A minibinder for a bacterial tRNA methyltransferase

The target is a tRNA (guanine-N(7)-)-methyltransferase from Propionibacteriaceae, an enzyme that methylates a guanine in transfer RNA. The site is an extended surface, mostly helices and loops, where hydrophobic patches lie among serines and charged side chains.

Target sequence: MSDNSRVHHAMADGAAGGRVGPGGTSSDPSGTSHSSVDPINGRRGVVSFVRRSPRMNESQRQALASHSSEYLVEVPHDRLSTSVRHGATMSWPQVFGRQAPLVAEIGSGVGDSLVAMAGARPSDNVIAFEVYLTAVASTMGKLARADVHNVRLVVADGGEGLRELVRPGELSELWTFFPDPWPKKRHHKRRLVQPGFAALVADRLAPGGLWRLATDWADYADQMREVLDAEPGLTNVYSDRPGGWAPRPDRPFTRFEKRGLDAGREVRDLAYRRVHPEGDGENG

Starting binder, 87 residues: DEEEIRRLEAEIRRIDADYLANVAAAKAEFKADMDAAKGAGDKDLQNKIRGSHELRLFNILLRASRRQHPVFKRLKRAEDRLRRSQQ

Computed backbone of the complex, before any changes:
Amino acid sequence: MSDNSRVHHAMADGAAGGRVGPGGTSSDPSGTSHSSVDPINGRRGVVSFVRRSPRMNESQRQALASHSSEYLVEVPHDRLSTSVRHGATMSWPQVFGRQAPLVAEIGSGVGDSLVAMAGARPSDNVIAFEVYLTAVASTMGKLARADVHNVRLVVADGGEGLRELVRPGELSELWTFFPDPWPKKRHHKRRLVQPGFAALVADRLAPGGLWRLATDWADYADQMREVLDAEPGLTNVYSDRPGGWAPRPDRPFTRFEKRGLDAGREVRDLAYRRVHPEGDGENG
Amino acid sequence: DEEEIRRLEAEIRRIDADYLANVAAAKAEFKADMDAAKGAGDKDLQNKIRGSHELRLFNILLRASRRQHPVFKRLKRAEDRLRRSQQ
Repeated sequence: MSDNSRVHHAMADGAAGGRVGPGGTSSDPSGTSHSSVDPINGRRGVVSFVRRSPRMNESQRQALASHSSEYLVEVPHDRLSTSVRHGATMSWPQVFGRQAPLVAEIGSGVGDSLVAMAGARPSDNVIAFEVYLTAVASTMGKLARADVHNVRLVVADGGEGLRELVRPGELSELWTFFPDPWPKKRHHKRRLVQPGFAALVADRLAPGGLWRLATDWADYADQMREVLDAEPGLTNVYSDRPGGWAPRPDRPFTRFEKRGLDAGREVRDLAYRRVHPEGDGENG
Repeated sequence: DEEEIRRLEAEIRRIDADYLANVAAAKAEFKADMDAAKGAGDKDLQNKIRGSHELRLFNILLRASRRQHPVFKRLKRAEDRLRRSQQ
């Protein structure tokens, strides 16, 4: 397992400096609040410490309680790290209860793109890898409110999740929008898009499968293009356009993207496609 | 209905007790793992243990939430039925 791990540093807030314990177990034992309205004949409602965990806000806790059985996929992790355990197997058709094209997003954040894009594609099975637990809980609430049911959330590093939980040729499409740019040169080794990752993605995409990327960091955009152009399993869908940049897809404008645009950064989109294997010249 | 409400509330309390016990066990294990890693001077392992602990606490919360959610739904329905019958 890689020790420079996108999980280790990308999860610096979660993995390296996370708070010990849920603290909330020492909270007042009365209901969800001291002043909650008595439900019947002046009776006090039942106390639930599960609903009062302090690591998340009330909306996030409610989403976990109400919706996690539908949306959240439990995967095995190592005991002493957040790494996905080697040898894990996953049947995504069984998880979704249907056979459909599999789409993945790495770094779904608070879920605005995921909800909109997956909601527009109800015939696809969409999985999302995210390591920030509060973001996962928020996304779950948004999915439920938007009545989007073709999404499953996986708490895992995106690279490890792709490697351990997705079979060769299984993805029809991958989304990698605004991955952490690590702007300081000494941190560039932490960037997600590297030659090894590109090779992994090429292996996990079905022939003809699509990889969509976006960044608002100019030198990272150049690096992405260089790395992806060098991967023999991938080809740039828009190689005939200036710079090989893709047109913006039907991705909603998020607060994250707007903040970058307000700071004067330009968004660069890329789209790469898995080439067909050369074997006997047949892919069928 | 009043008997079912009491039964459901008792089940919620049992799930809460299991949750709190699992959190306490996780904290004890975290302390032991962290003490060992600090004794060895292994800072990388210390960081990994902190991340693993946070994930373990999340999974403990998740499993408890999944157990309690259907019980709360049934409790809500039982309370509504009782309220209607006492109009």

The binder's first helix lies against target V46, S48, F49 and V50, and forms salt bridges with target R43 and R79. Its second helix runs from the target loop around L80, across M56, L64 and L72, and on toward I40. All structures and binding effects described here are computed, and none has been measured in the laboratory. Each design carries one binder mutation and is compared with its parent, the best design up to that point.

1. D16T, in the first helix, is predicted to be harmful. In the parent, binder D16 rests against target S48 and F49 and hydrogen-bonds to the F49 backbone. Threonine is uncharged and branches close to the main chain, so it may be unable to reproduce that bond. The mutant cannot be placed reliably on the target, which leaves this as an inference. The aspartate stays.

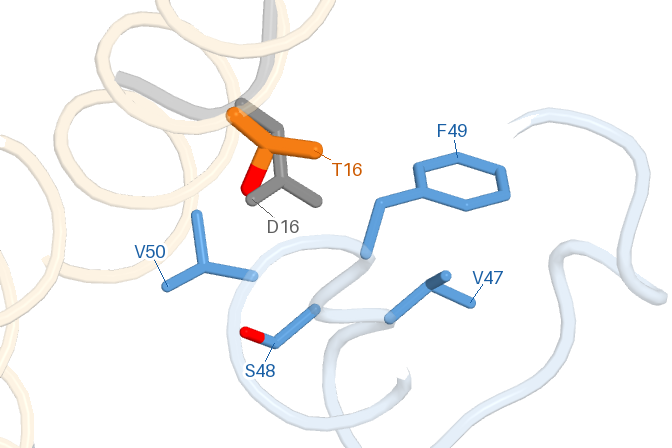
D16T with target V47, S48, F49 and V50, the variant laid onto the parent's pose, showing the old side chain in gray, the new one in orange and target residues in blue. The close-ups each come from a single predicted structure, whose polar contacts are dashed; a bond that most other predictions lack is treated as absent in the text.

2. L82M, near the end of the second helix, leaves computed binding about where it was. Leucine and methionine both lie against target I40, and either seems an adequate hydrophobic partner for it. The binder shifts, and its L62 picks up target L64, but with no net benefit, so the mutation is not kept.

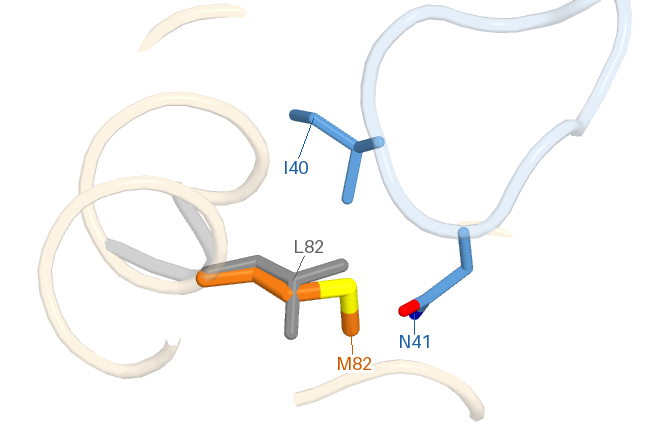
L82M beside target I40 and N41, with the parent laid onto the new pose.

3. R66V, in the second helix, is predicted to be harmless. The arginine hydrogen-bonds to the backbone of target S68 and L72 and forms a salt bridge with target E74, none of which a valine side chain can do. The mutant's placement is uncertain, and the contacts do not explain why the change costs so little. The starting design remains the parent.

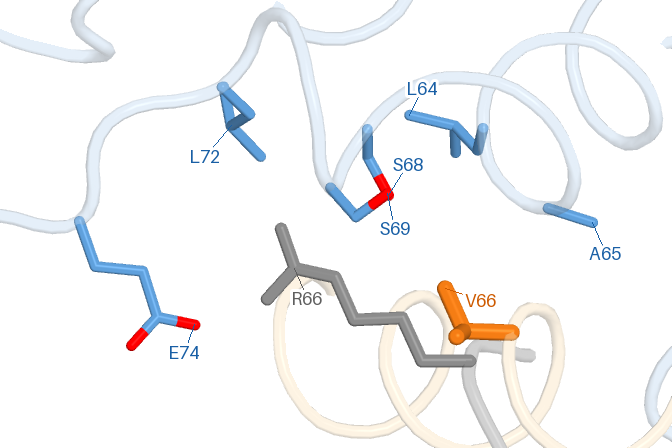
R66V among target L64, A65, S68, S69, L72 and E74.

4. With S65L, also in the second helix, the modelled interaction gets much stronger. Serine touches only target A65, whereas leucine reaches target V50, R61 and L64 as well. The likely reason is that a small polar residue leaves this largely nonpolar patch underfilled, and leucine covers it. Elsewhere, binder L62 replaces binder L61 against target L64, and binder Y19 loses target F49. This design becomes the parent.

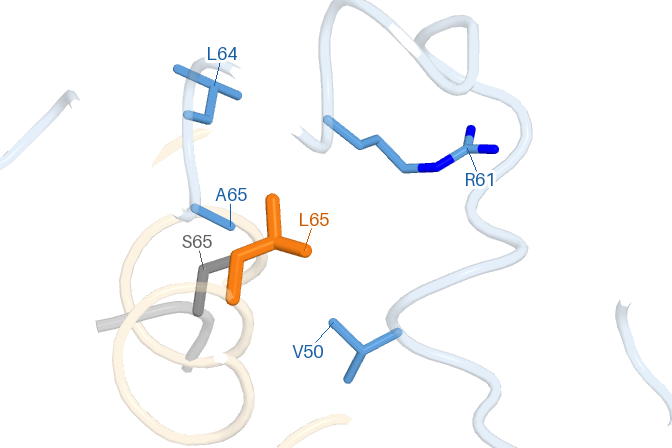
S65L with target V50, R61, L64 and A65.

5. I5E, near the start of the first helix, makes no real difference to computed binding. The isoleucine only grazes target R43, and the glutamate, despite its complementary charge, finds no lasting partner. The position seems too peripheral to matter, and the parent is unchanged.

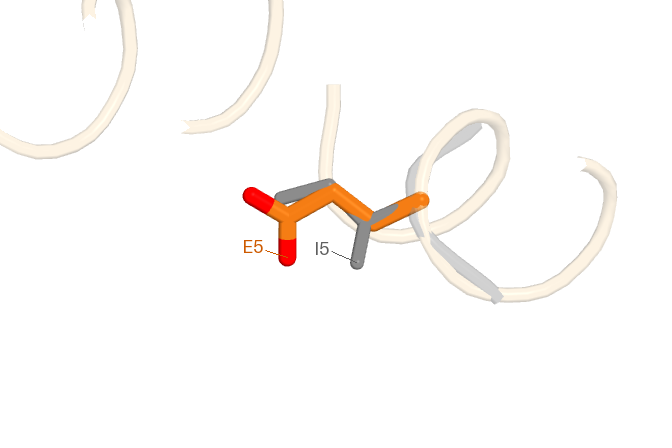
I5E, with the parent laid onto the new pose and no target residue near enough to draw.

6. R6Y, one position along, is predicted to be neutral. Neither arginine nor tyrosine holds a contact with the target, so trading a charge for an aromatic ring presumably has little to act on. It is not carried forward.

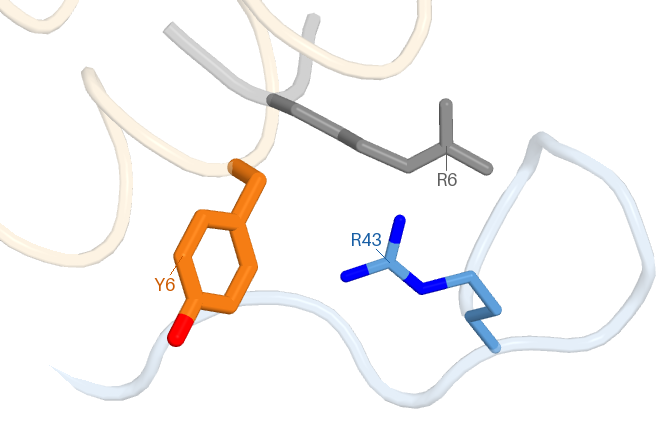
R6Y shown with target R43.

7. L61V, in the second helix, gives a poorer predicted binder. Leucine sits against target V50 and S53, while the shorter valine only brushes them, which suggests that this position needs leucine's reach. Binder D16 also loses a hydrogen bond to the backbone of target V50. Binder Y19 regains target F49, evidently without making up the difference, and the leucine is retained.

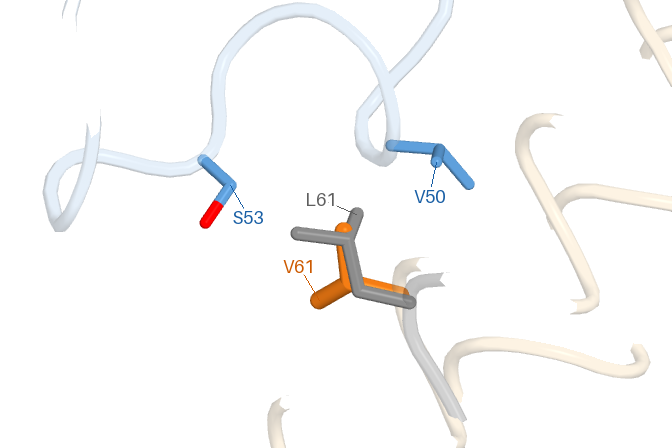
L61V near target V50 and S53, with the parent laid onto the new pose.

8. With L65I, the modelled interface deteriorates. Isoleucine keeps target R61, L64 and A65 but loses V50. Farther away, binder L55 comes off target T82 and binder H69 off target S66. Since the two side chains are isomers, shape is the probable cause: isoleucine branches next to the backbone, whereas leucine carries its fork farther out, where it can span the patch. The parent keeps L65.

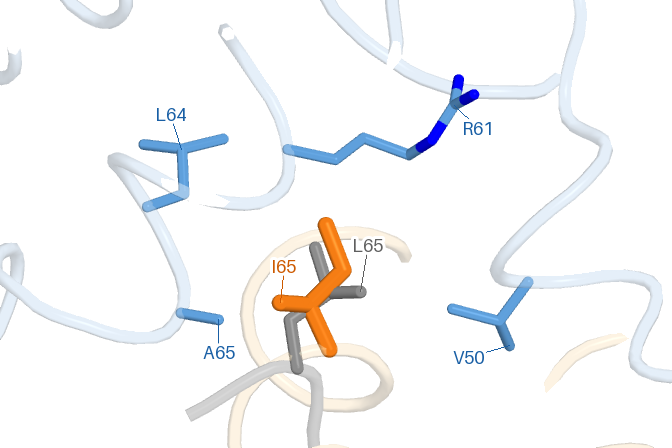
L65I with target V50, R61, L64 and A65.

9. Computed binding goes down with A64L, in the second helix. The binder's alanine already touches target V50, and leucine finds no additional partner. Meanwhile, binder E9 loses its salt bridge to target R43, and binder D16 loses its hydrogen bonds to the backbone of target F49 and V50. The extra bulk plausibly acts as a wedge that loosens the first helix from the target. The alanine stays.

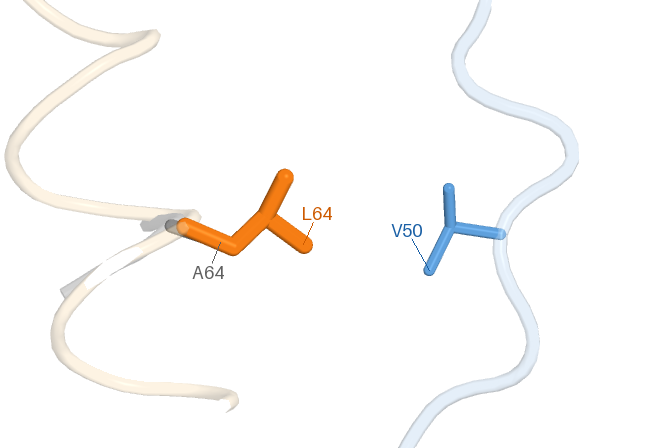
A64L next to target V50.

10. E54F, earlier in the second helix, makes the modelled interaction weaker. The glutamate forms a salt bridge with target R55, and phenylalanine replaces it with packing against target R55 and L133. Either the lost charge or an awkward fit of the ring could be responsible, and this design alone cannot separate them. It is set aside.

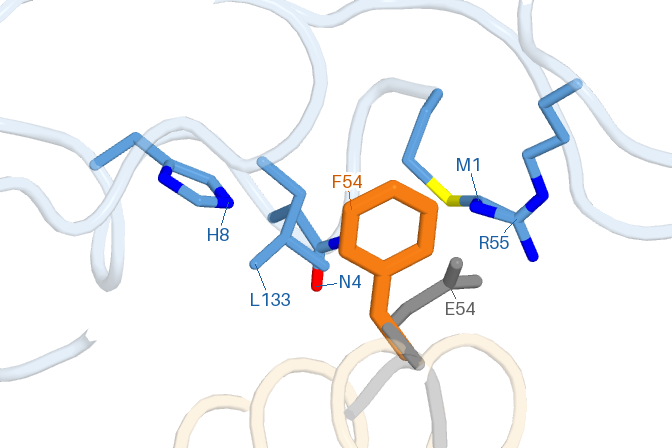
E54F with target R55 and L133, along with M1, N4 and H8.

11. L62T, in the middle of the second helix, is predicted to be helpful. Leucine lies against target L64 and L72, whereas threonine only skims those two and target S68. The salt bridge to target E74 also passes from binder R66 to binder R63. Lighter packing is not an obvious route to a gain, and the contacts do not settle the cause, though a smaller residue may let its neighbours seat more comfortably. The new parent carries S65L and L62T.

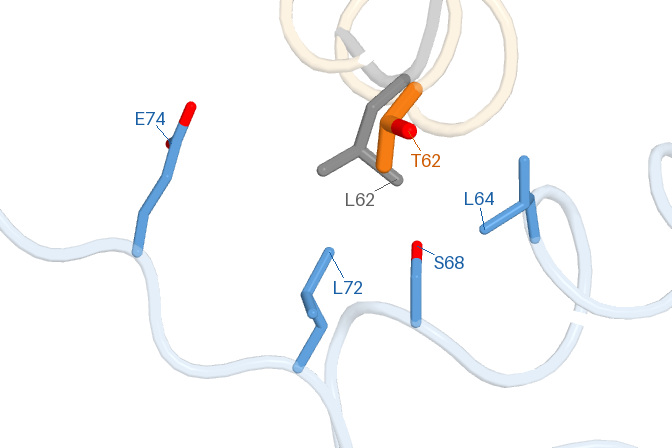
L62T among target L64, S68, L72 and E74.

12. E54A is predicted to be harmless. Alanine gives up the salt bridge to target R55 and makes only glancing contact with target L133, while binder L61 gains contact with target S53. The salt bridge therefore looks dispensable, at least in this parent, and the penalty for phenylalanine more likely comes from its bulk. With no gain to carry forward, binder E54 stays.

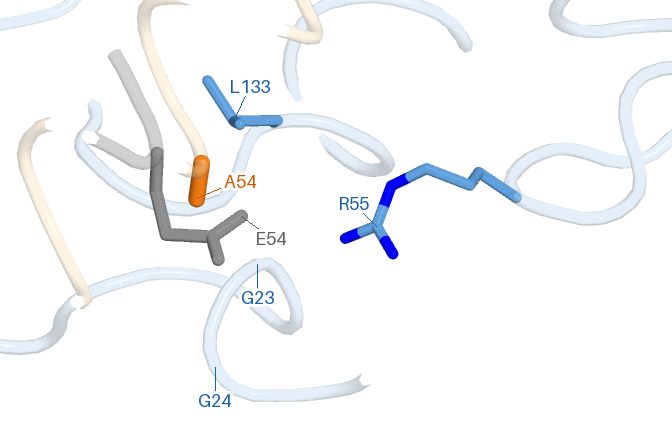
E54A with target R55, L133, G23 and G24.

13. L65W is a poorer predicted binder than its parent. Tryptophan keeps target V50 and A65 but loses R61 and L64, and the binder shifts. Some contacts form, including a hydrogen bond from binder S52 to the backbone of target S81, but binder R66 loses its packing and a hydrogen bond with target S68, and binder H69 leaves target A65. The indole appears too large to sit where leucine does, and the mutation is dropped.

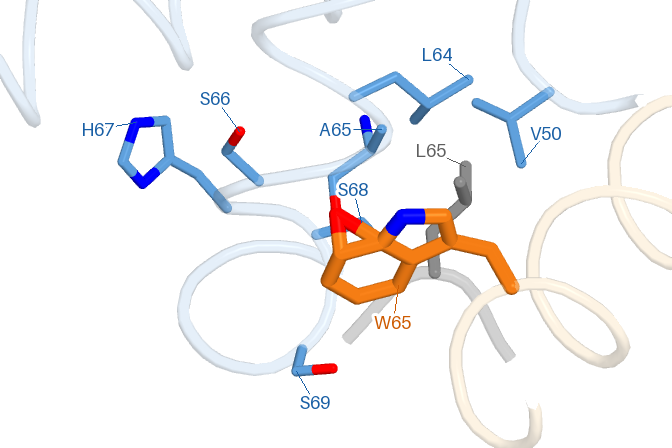
L65W with target V50 and the stretch from L64 to S69.

14. L57G, in the second helix, leaves the modelled interaction about as strong as before. Removing the side chain takes away its contact with target R55, while binder L61 gains one with target S53. As with E54A, a contact to target R55 seems to contribute little. Glycine generally destabilizes helices and brings no predicted benefit here, and the parent is unchanged.

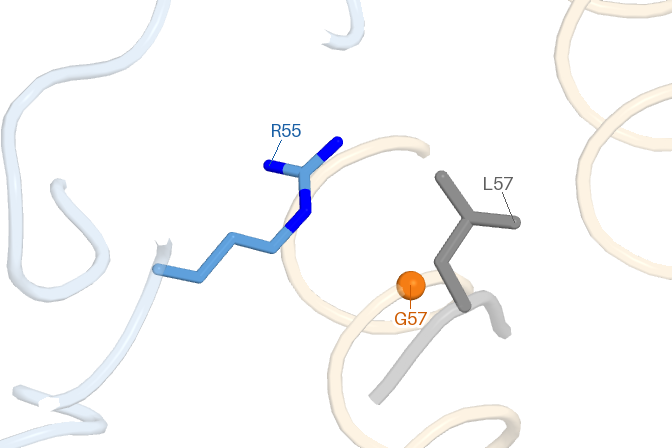
L57G beside target R55.

15. Computed binding holds steady with N47L, early in the second helix. The binder's pose moves, but neither asparagine nor leucine engages the target in a sustained way. Added hydrophobic surface is unlikely to help without a partner to bury it against, and the asparagine remains.

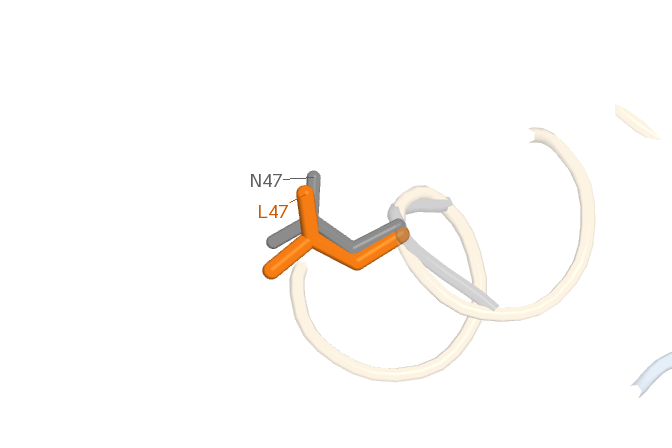
N47L, with the parent laid onto the new pose and no target residue within drawing range.

16. With S52K, in the second helix, the modelled interface improves. Both residues lie against target L80 and S81, but serine hydrogen-bonds to the backbone of target R79, and lysine to that of target D78. The long side chain may fit along this loop better while offering its amine to a backbone carbonyl. The negative charge of target D78 could also help, although no salt bridge is seen. The mutation is kept.

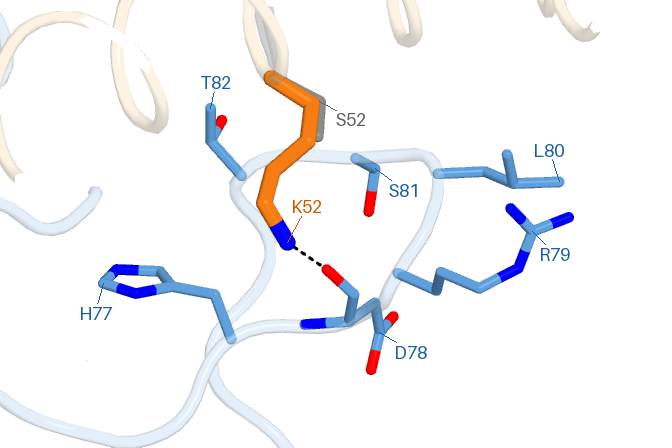
S52K alongside the target loop from H77 to T82.

The best design overall combines S52K, L62T and S65L. It is a far better predicted binder than the start, and its interface is modelled with confidence.

Final binder: DEEEIRRLEAEIRRIDADYLANVAAAKAEFKADMDAAKGAGDKDLQNKIRGKHELRLFNILTRALRRQHPVFKRLKRAEDRLRRSQQ

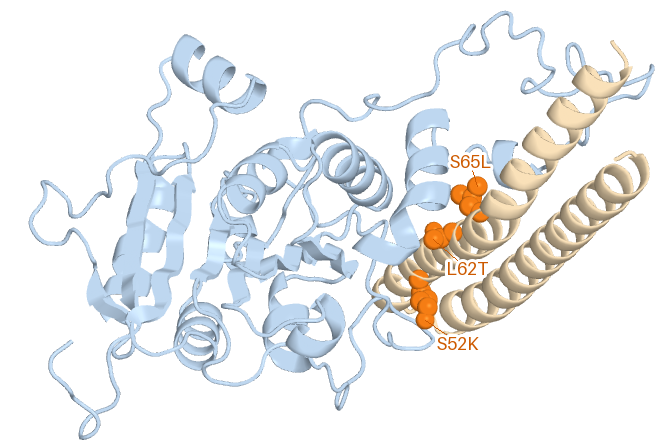
The whole final complex, with the target in pale blue, the binder in pale orange and the side chains that differ from the start as orange spheres.

What the predictions favor most is a well-sized hydrophobic fit around target V50, R61, L64 and A65. Leucine at binder position 65 does better than serine, isoleucine or tryptophan. Beside it, binder position 61 prefers leucine's reach to valine, position 64 prefers a small alanine to leucine, and position 62 does better with threonine than with leucine. Binder L55, F58 and F72 supply further packing in the model, though their importance is untested.

Among polar contacts, the predictions favor aspartate at binder position 16, bonded to the backbone of target F49, and lysine at position 52, bonded to the backbone of target D78. Contacts to target R55 look individually expendable, and the substitutions tried at binder positions 5, 6, 47, 66 and 82 change little. The changes to avoid, on these predictions, are β-branched replacements at binder positions 16, 61 and 65, added bulk at 64, and large aromatic rings at 54 and 65.